Researcher: A tryptophan with a leucine beside it and arginines nearby marks this site on an archaeal VapC ribonuclease. The target sequence is: MVERKYIDVNVFVYWLVRHPEYGERSREWIRRIENGSRGEYITSALTLHELAVVLSGLAAATLKDPELIWAIVNAVTALPGLEIVPLEKSDHLKAVKLMKEYRLDYEDSLHLAVMLRMRVEKIVSNDTDFDRTPLKRIF

The starting design, an 89-residue minibinder, is: SKAEAMEKHKILVNQIVSQIDKSIERGNKALTDQLTELLYKQSVKFAKRHGLDVDEALDVALEALIELAKEYGAPGEAAVELFKKVRAQ

Predicted structure:
């Protein structure tokens, strides 16, 4: 059984912007994702939305340009080793409880809710806020 | 400021160049061409929106693409040539 890893949005951000400190490490994670077995790497539909918002904010770009949004979305959806799961109503309700329990913001709590539902224990993330959770954080 | 806008333009350029990089690695010429044309279009749109000189913004994009192309032989050279071709039209 392959131990699944959830990919946080900052891995995709660092890769795409060629971050001077974390870009190379994130690019290696992208290579692992591409070469991984089906189901080994997972993220959620929330991550796609967050990526578009974060990159557009960083570049002072608009969310109204469909060609730019397509490129951002395609960068992630075209990764053959990456499973992208939907958000469920139950994830949102669970996230509210997780915000209180682990002192996470809503988006991090949604990621955690998805991971709990999918029974994924490892997160690839540079966000140390996940260290307050039962997850194993690697980066 | 124009300096701040150019910094943001470099971020925009980098995120498209990273996708071109991946596309070349995969040997996907059609996607590489599509993304290379997108790099041109987005650089022009960005420059006009933010009051930057269009040729200067395109030079920044071309420089980034040339630097990427050093890691690749003919496919990298082809991407650079396509950018120049689209720009000359």
């Amino acid at each position: 059984m392959v131990e699944r890893k959830y990919i946080d949005v900052n891995v995709f951000v660092y890769w795409l912007v060629r971050h001077p400190e974390y870009g190379e490490r994130s690019r290696e994670w992208i290579r692992r994702i591409e070469n991984g077995s089906r189901g080994e790497y997972i993220t959620s539909a929330l991550t796609l939305h967050e990526l578009a918002v974060v990159l557009s904010g960083l570049a002072a770009a608009t969310l109204k340009d469909p060609e730019l949004i397509w490129a951002i979305v395609n960068a992630v959806t075209a990764l053959p080793g990456l499973e992208i799961v939907p958000l469920e109503k139950s994830d949102h309700l669970k996230a509210v409880k997780l915000m209180k329990e682990y002192r996470l913001d809503y988006e991090d709590s949604l990621h955690l809710a998805v991971m709990l539902r999918m029974r994924v224990e490892k997160i690839v993330s540079n966000d140390t806020d996940f260290d307050r959770t039962p997850l194993k954080r690697i980066f | 400021s124009k300096a701040e806008a150019m910094e943001k333009h470099k971020i925009l350029v980098n995120q498209i160049v990273s996708q071109i990089d991946k596309s070349i690695e995969r040997g996907n010429k059609a996607l590489t061409d599509q993304l290379t044309e997108l790099l041109y279009k987005q650089s022009v749109k960005f420059a006009k929106r933010h009051g930057l000189d269009v040729d200067e913004a395109l030079d920044v994009a071309l420089e980034a693409l040339i630097e990427l192309a050093k890691e690749y032989g003919a496919p990298g050279e082809a991407a650079v040539e396509l950018f120049k071709k689209v720009r000359a039209q």

How do they meet?

Modeller: The binder's first helix lies across target W15, L16 and V17, with acidic side chains reaching target R18, R27 and R31. Its second helix meets target D65, E67 and W70. However believable, these structures and binding effects are all computed, not measured. Each round edits the best binder so far, called the reference.

Researcher: What comes of Q to W at position 15 together with Q to W at position 42?

Modeller: Predicted affinity falls sharply. Binder W15 keeps the glutamine's contacts with target L16 and L55 and adds L68 and I72. Binder W42 lies against target D65 and L68, giving up a hydrogen bond to D65. The bulk or the lost bond may outweigh the added contact, but neither edit is tested alone.

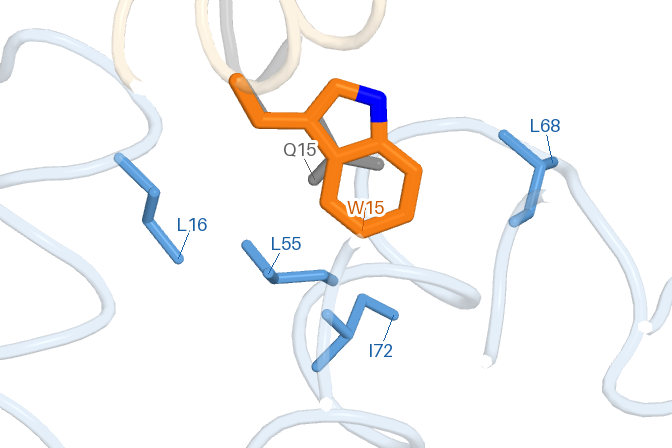
Q to W at position 15 near target L16, L55, L68 and I72, with the old side chain gray, the new one orange and target residues blue. Only one of the repeated predictions is pictured each time, with dashes for its possible hydrogen bonds; the description keeps to bonds found in a majority of the models.

Researcher: And E to D at position 71, in the third helix?

Modeller: Predicted affinity holds about level, so the reference stays. The glutamate only grazes target R27, and the shorter aspartate has no lasting contact. There seems to be little to lose.

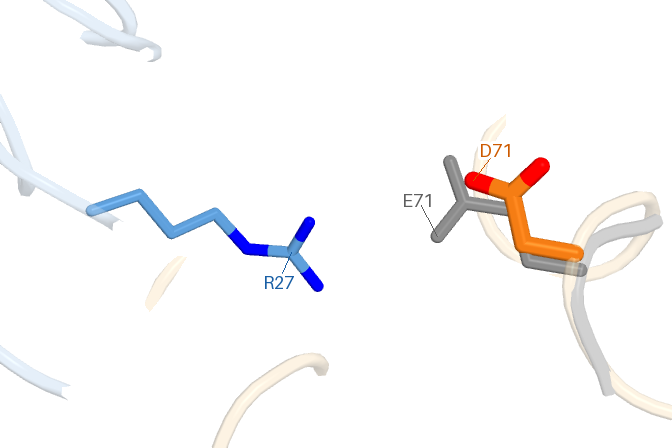
E to D at position 71, with target R27.

Researcher: What about L to N at position 35 and R to K at position 49?

Modeller: These second-helix edits are predicted to diminish binding. Position 35 loses its faint contact with target W70 and A71, while position 49 goes from brushing target A60, A61 and T62 to brushing only T62. Elsewhere, binder S18 loses its hydrogen bond to target R18, and binder Q19 leaves target L16. The cost may therefore be indirect.

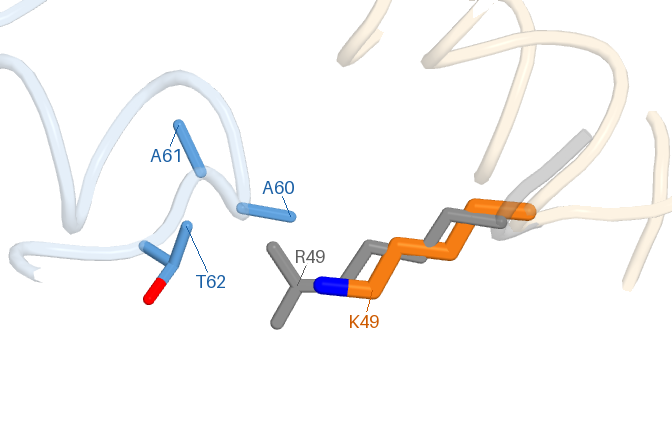
R to K at position 49, beside target A60, A61 and T62.

Researcher: How does E to Y at position 25 fare with F to L at position 46?

Modeller: Predicted affinity falls. Binder E25 forms salt bridges with target R27 and R31, whereas tyrosine rests against target R31 and E34 and hydrogen-bonds to target N35. Neighbouring pairings shift too: binder D21 trades target R18 for R31. Position 46 stays marginal, near target A59 and A60. The disturbed charge network is a possible cause, though the edits cannot be separated.

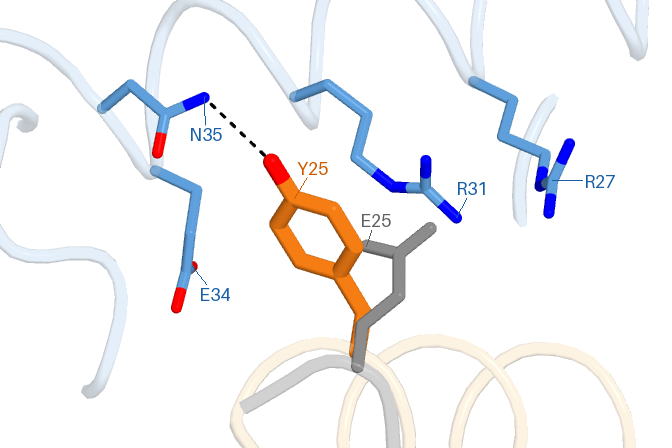
E to Y at position 25, among target R27, R31, E34 and N35.

Researcher: The next round has K to Q at position 8 and L to F at position 68. What happens?

Modeller: The pair is predicted to diminish binding. Glutamine sits against target A59 and A60 as lysine does, and position 68 still only skims target R18. Binder D21 loses its salt bridge to that arginine, but contacts at the edited positions do not explain the decline.

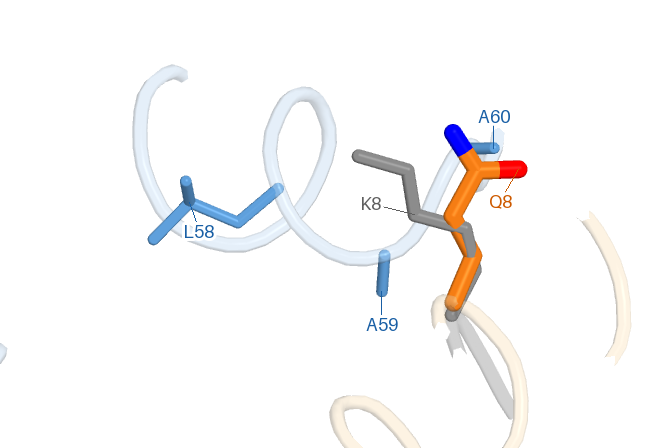
K to Q at position 8, with target L58, A59 and A60.

Researcher: And K to F at position 8 with H to L at position 50?

Modeller: Predicted affinity falls steeply, and no reliable bound arrangement emerges. In the reference, binder K8 covers target A59 and A60, and binder H50 hydrogen-bonds to the backbone of A60. A leucine side chain cannot make that bond, and a rigid ring may fit poorly where lysine can bend. Either could be responsible.

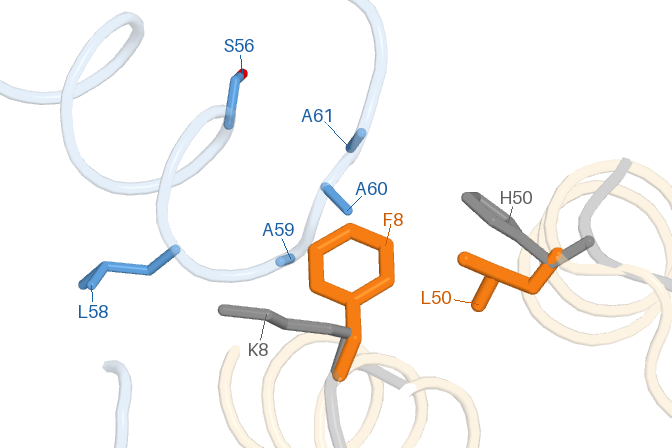
K to F at position 8 and H to L at position 50, laid onto the reference pose near target S56, L58, A59, A60 and A61.

Researcher: What follows from S to Y at position 18 and L to Y at position 31?

Modeller: They are predicted to diminish binding greatly, leaving the binder's placement uncertain. Binder S18 normally hydrogen-bonds to the backbone of target W15 and L16, and also to target R18, while binder L31 leans on target W70. A serine so close to the target's backbone probably leaves no room for a ring, although the other edit may contribute.

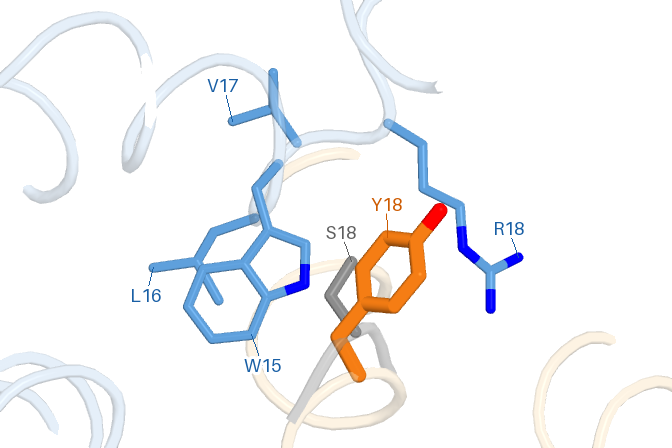
S to Y at position 18, against target W15, L16, V17 and R18.

Researcher: What does I to A at position 11 do alone?

Modeller: Predicted affinity falls a long way, with no trustworthy complex to inspect. The isoleucine reaches from the first helix to target L58 and A59. Alanine presumably falls short of this nonpolar patch and buries too little of it.

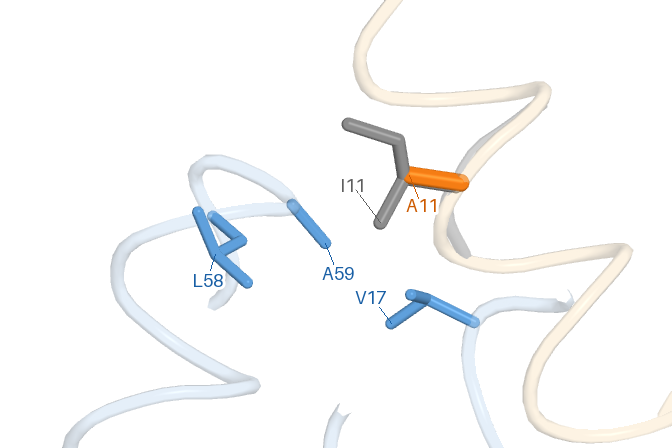
I to A at position 11, overlaid on the reference pose with target V17, L58 and A59.

Researcher: How about E to R at position 25 with E to I at position 71?

Modeller: Predicted affinity falls heavily, and the new contacts cannot be placed. Both edits remove acids near target R27, and binder E25 also pairs with target R31. Putting arginine opposite those arginines plausibly turns attraction into repulsion, but this round does not isolate that effect.

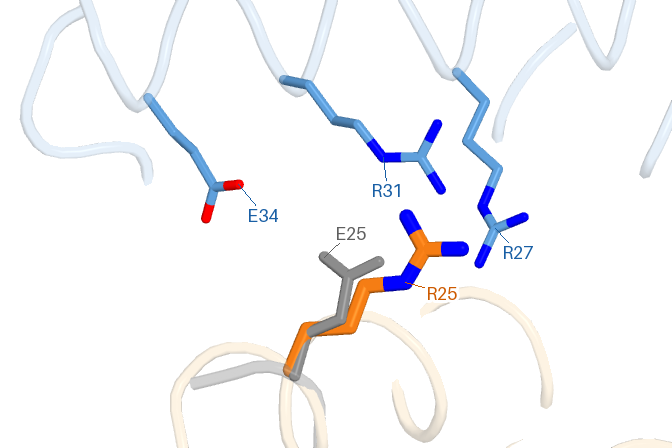
E to R at position 25, laid onto the reference pose beside target R27, R31 and E34.

Researcher: And N to E at position 14?

Modeller: This edit is predicted to diminish binding severely, with no dependable pose. Binder N14 nestles against target V17 and R18 and hydrogen-bonds to the backbone of V17. An acid near an arginine might look attractive, but glutamate is longer and lacks asparagine's hydrogen-bond donor, which may matter more here.

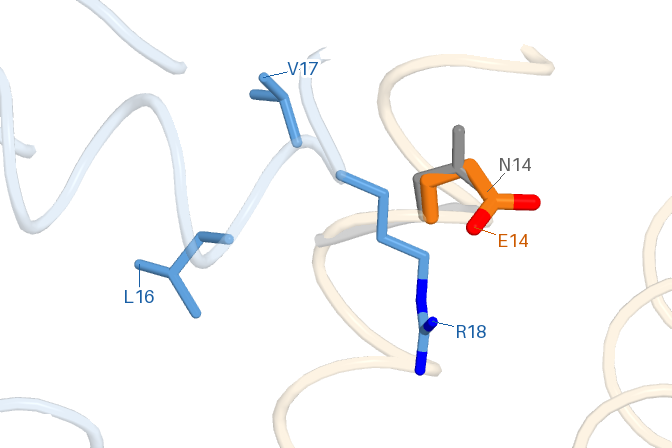
N to E at position 14, superimposed on the reference pose with target L16, V17 and R18.

Researcher: What is the result of L to A at position 12 with Q to F at position 19?

Modeller: Predicted affinity falls far, and the binding geometry is unresolved. In the reference, binder L12 touches target L68, and binder Q19 fits among target L16, A71 and A75. Alanine could leave a gap, phenylalanine could crowd its neighbours, or both.

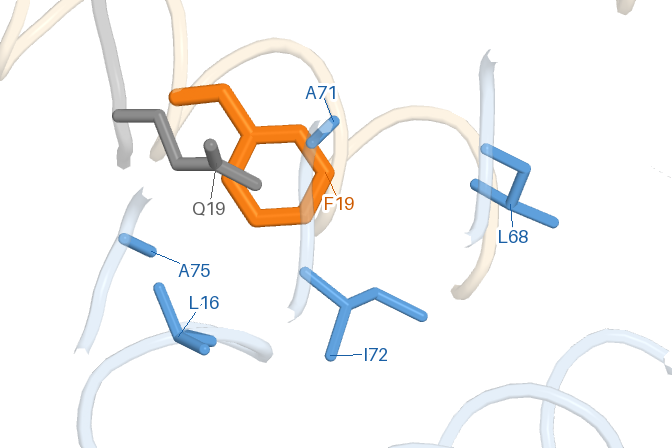
Q to F at position 19, among target L16, L68, A71, I72 and A75.

Researcher: And S to L at position 18 with R to F at position 49?

Modeller: They are predicted to diminish binding drastically, again without a convincing complex. Binder R49 has only glancing contact with target A60, A61 and T62, whereas leucine at position 18 removes a hydrogen-bonding hydroxyl and adds bulk. Like the tyrosine result, this suggests a need for a small polar residue, though both rounds include another edit.

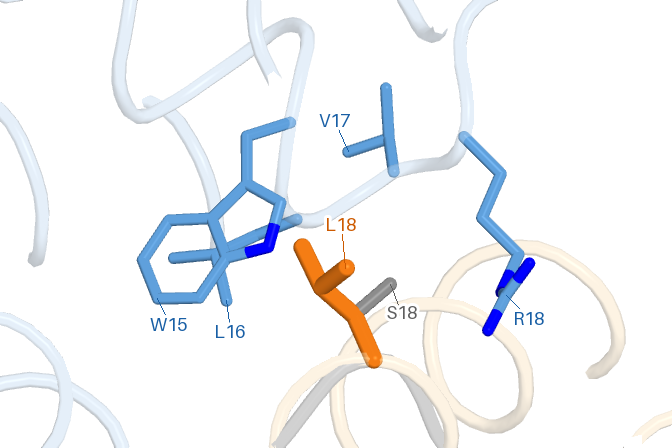
S to L at position 18, placed on the reference pose near target W15, L16, V17 and R18.

Researcher: With the starting design still the reference, what does K to L at position 22 do?

Modeller: Predicted affinity rises, and this becomes the reference. Lysine lies against target W15 and forms a salt bridge with target E34, but also sits near the positive target R31. Leucine keeps the tryptophan contact without either charge interaction, and binder E25 is no longer close to the like-charged target E34. A nonpolar partner for the ring and less repulsion apparently outweigh the lost bridge.

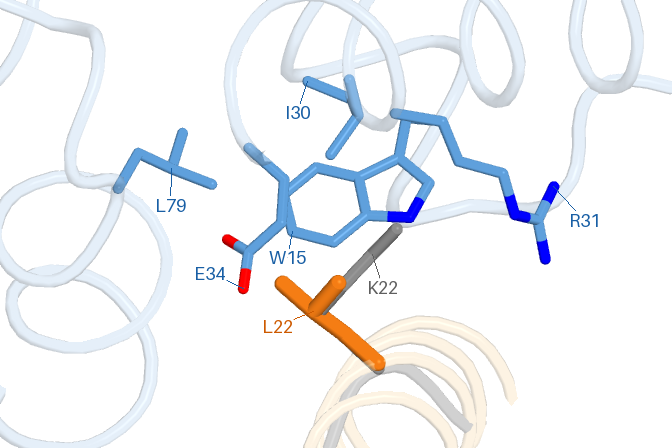
K to L at position 22, with target W15, I30, R31, E34 and L79.

Researcher: From there, what about Q to M at position 19?

Modeller: It is predicted to boost binding and is carried forward. In the reference, glutamine contacts target L16, A71 and A75 and hydrogen-bonds to the backbone of A71. Methionine gives up that bond and lies against target L16, A71 and I72, while binder Q15 gains a hydrogen bond to the backbone of target L55. A flexible nonpolar chain may suit this hydrophobic surface in a way that rigid phenylalanine might not.

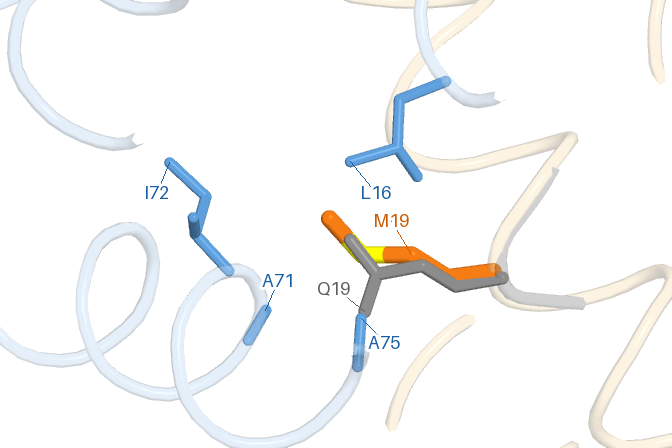
Q to M at position 19, beside target L16, A71, I72 and A75.

Researcher: What happens with Q to I at position 15 and D to E at position 21?

Modeller: Predicted affinity rises, so both edits enter the reference. Isoleucine loses the hydrogen bond to target L55 but still touches target L16 and L55, and adds V17. Glutamate preserves the salt bridges to target R18 and R27. Meanwhile, binder M19 exchanges target L16 and I72 for A75, and binder F46 settles against target A60. A better nonpolar fit or the acid's longer reach could account for the gain.

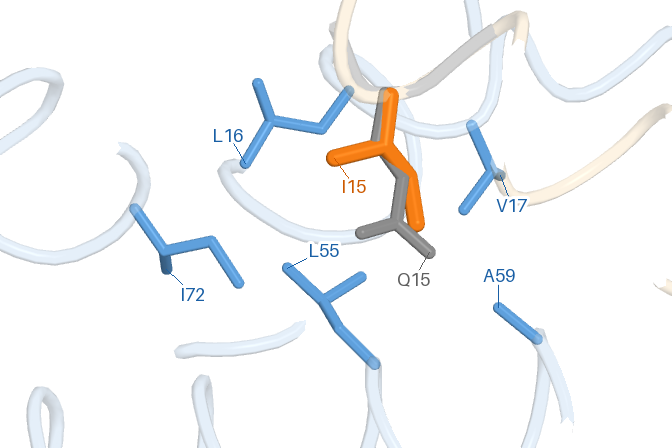
Q to I at position 15, among target L16, V17, L55, A59 and I72.

Researcher: And E to T at position 25?

Modeller: Predicted affinity is essentially unchanged, and the edit is not kept. In this reference the glutamate pairs only with target R31, and threonine makes no persistent contact. That bridge appears dispensable here, perhaps because water competes well for the charges.

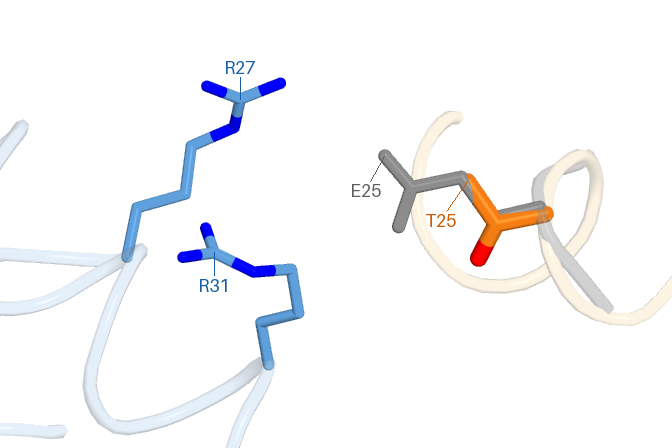
E to T at position 25, with target R27 and R31.

Researcher: What about I to A at position 15 with Q to K at position 34?

Modeller: Predicted affinity stays about the same, and the reference stands. Alanine loses target V17 and L55 but retains its contact and backbone hydrogen bond with target L16. Lysine rests on target W70 as glutamine does. Binder M19 regains target L16 and I72, and binder K45 pairs with target E67, while binder N14 loses its hydrogen bond to target V17 and binder E71 its bridge to target R27. These shifts may cancel, which cautions against calling the isoleucine essential.

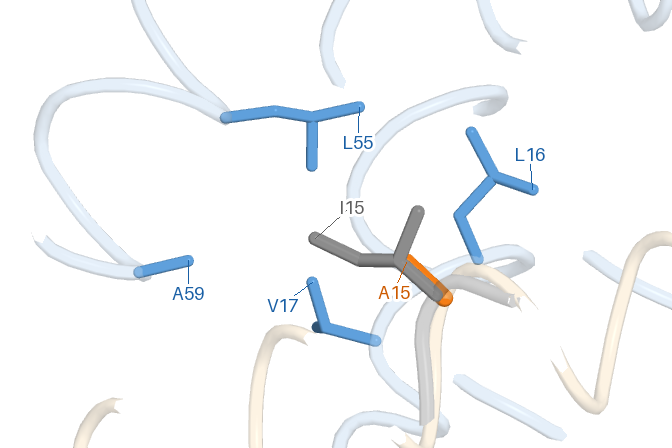
I to A at position 15, near target L16, V17, L55 and A59.

Researcher: Which design is best overall?

Modeller: The one combining Q to I at position 15, Q to M at position 19, D to E at position 21 and K to L at position 22. Its predicted affinity is far above the start's, and its interface is modelled with confidence. Its sequence is: SKAEAMEKHKILVNIIVSMIELSIERGNKALTDQLTELLYKQSVKFAKRHGLDVDEALDVALEALIELAKEYGAPGEAAVELFKKVRAQ

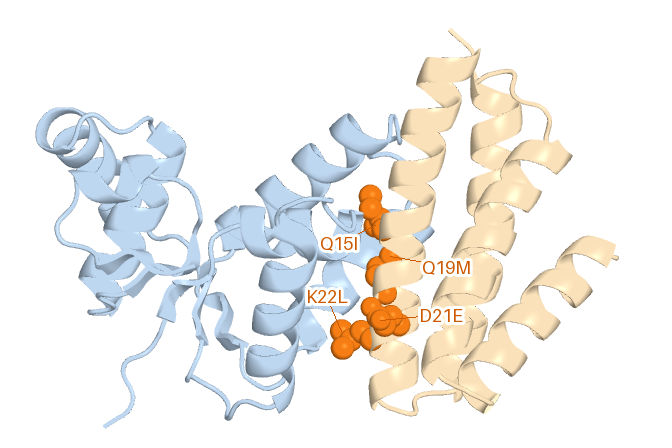
The whole final complex, with the target pale blue, the binder pale orange and side chains that differ from the start as orange spheres.

Researcher: So what does this target want from a binder?

Modeller: The predictions favor a first helix that combines nonpolar contact with hydrogen bonds to the target's backbone. Single edits give the clearest evidence: keep binder I11 against target L58 and A59, keep binder N14 at target V17, and use methionine at position 19 near target A71 and leucine at position 22 against target W15.

Paired edits suggest keeping the small, polar binder S18. Position 15 accommodates isoleucine or alanine, and an acid at position 21 complements target R18 and R27. The favored design also retains binder K8, L12 and H50 around target A59 and A60, and second-helix contacts with target D65, E67 and W70, though their individual worth is untested.

The predictions argue against shrinking position 11 or putting glutamate at 14. More tentatively, they disfavor aromatic rings at binder positions 8, 15 and 19, anything bulky at 18, and a positive charge at 25 facing the target's arginines.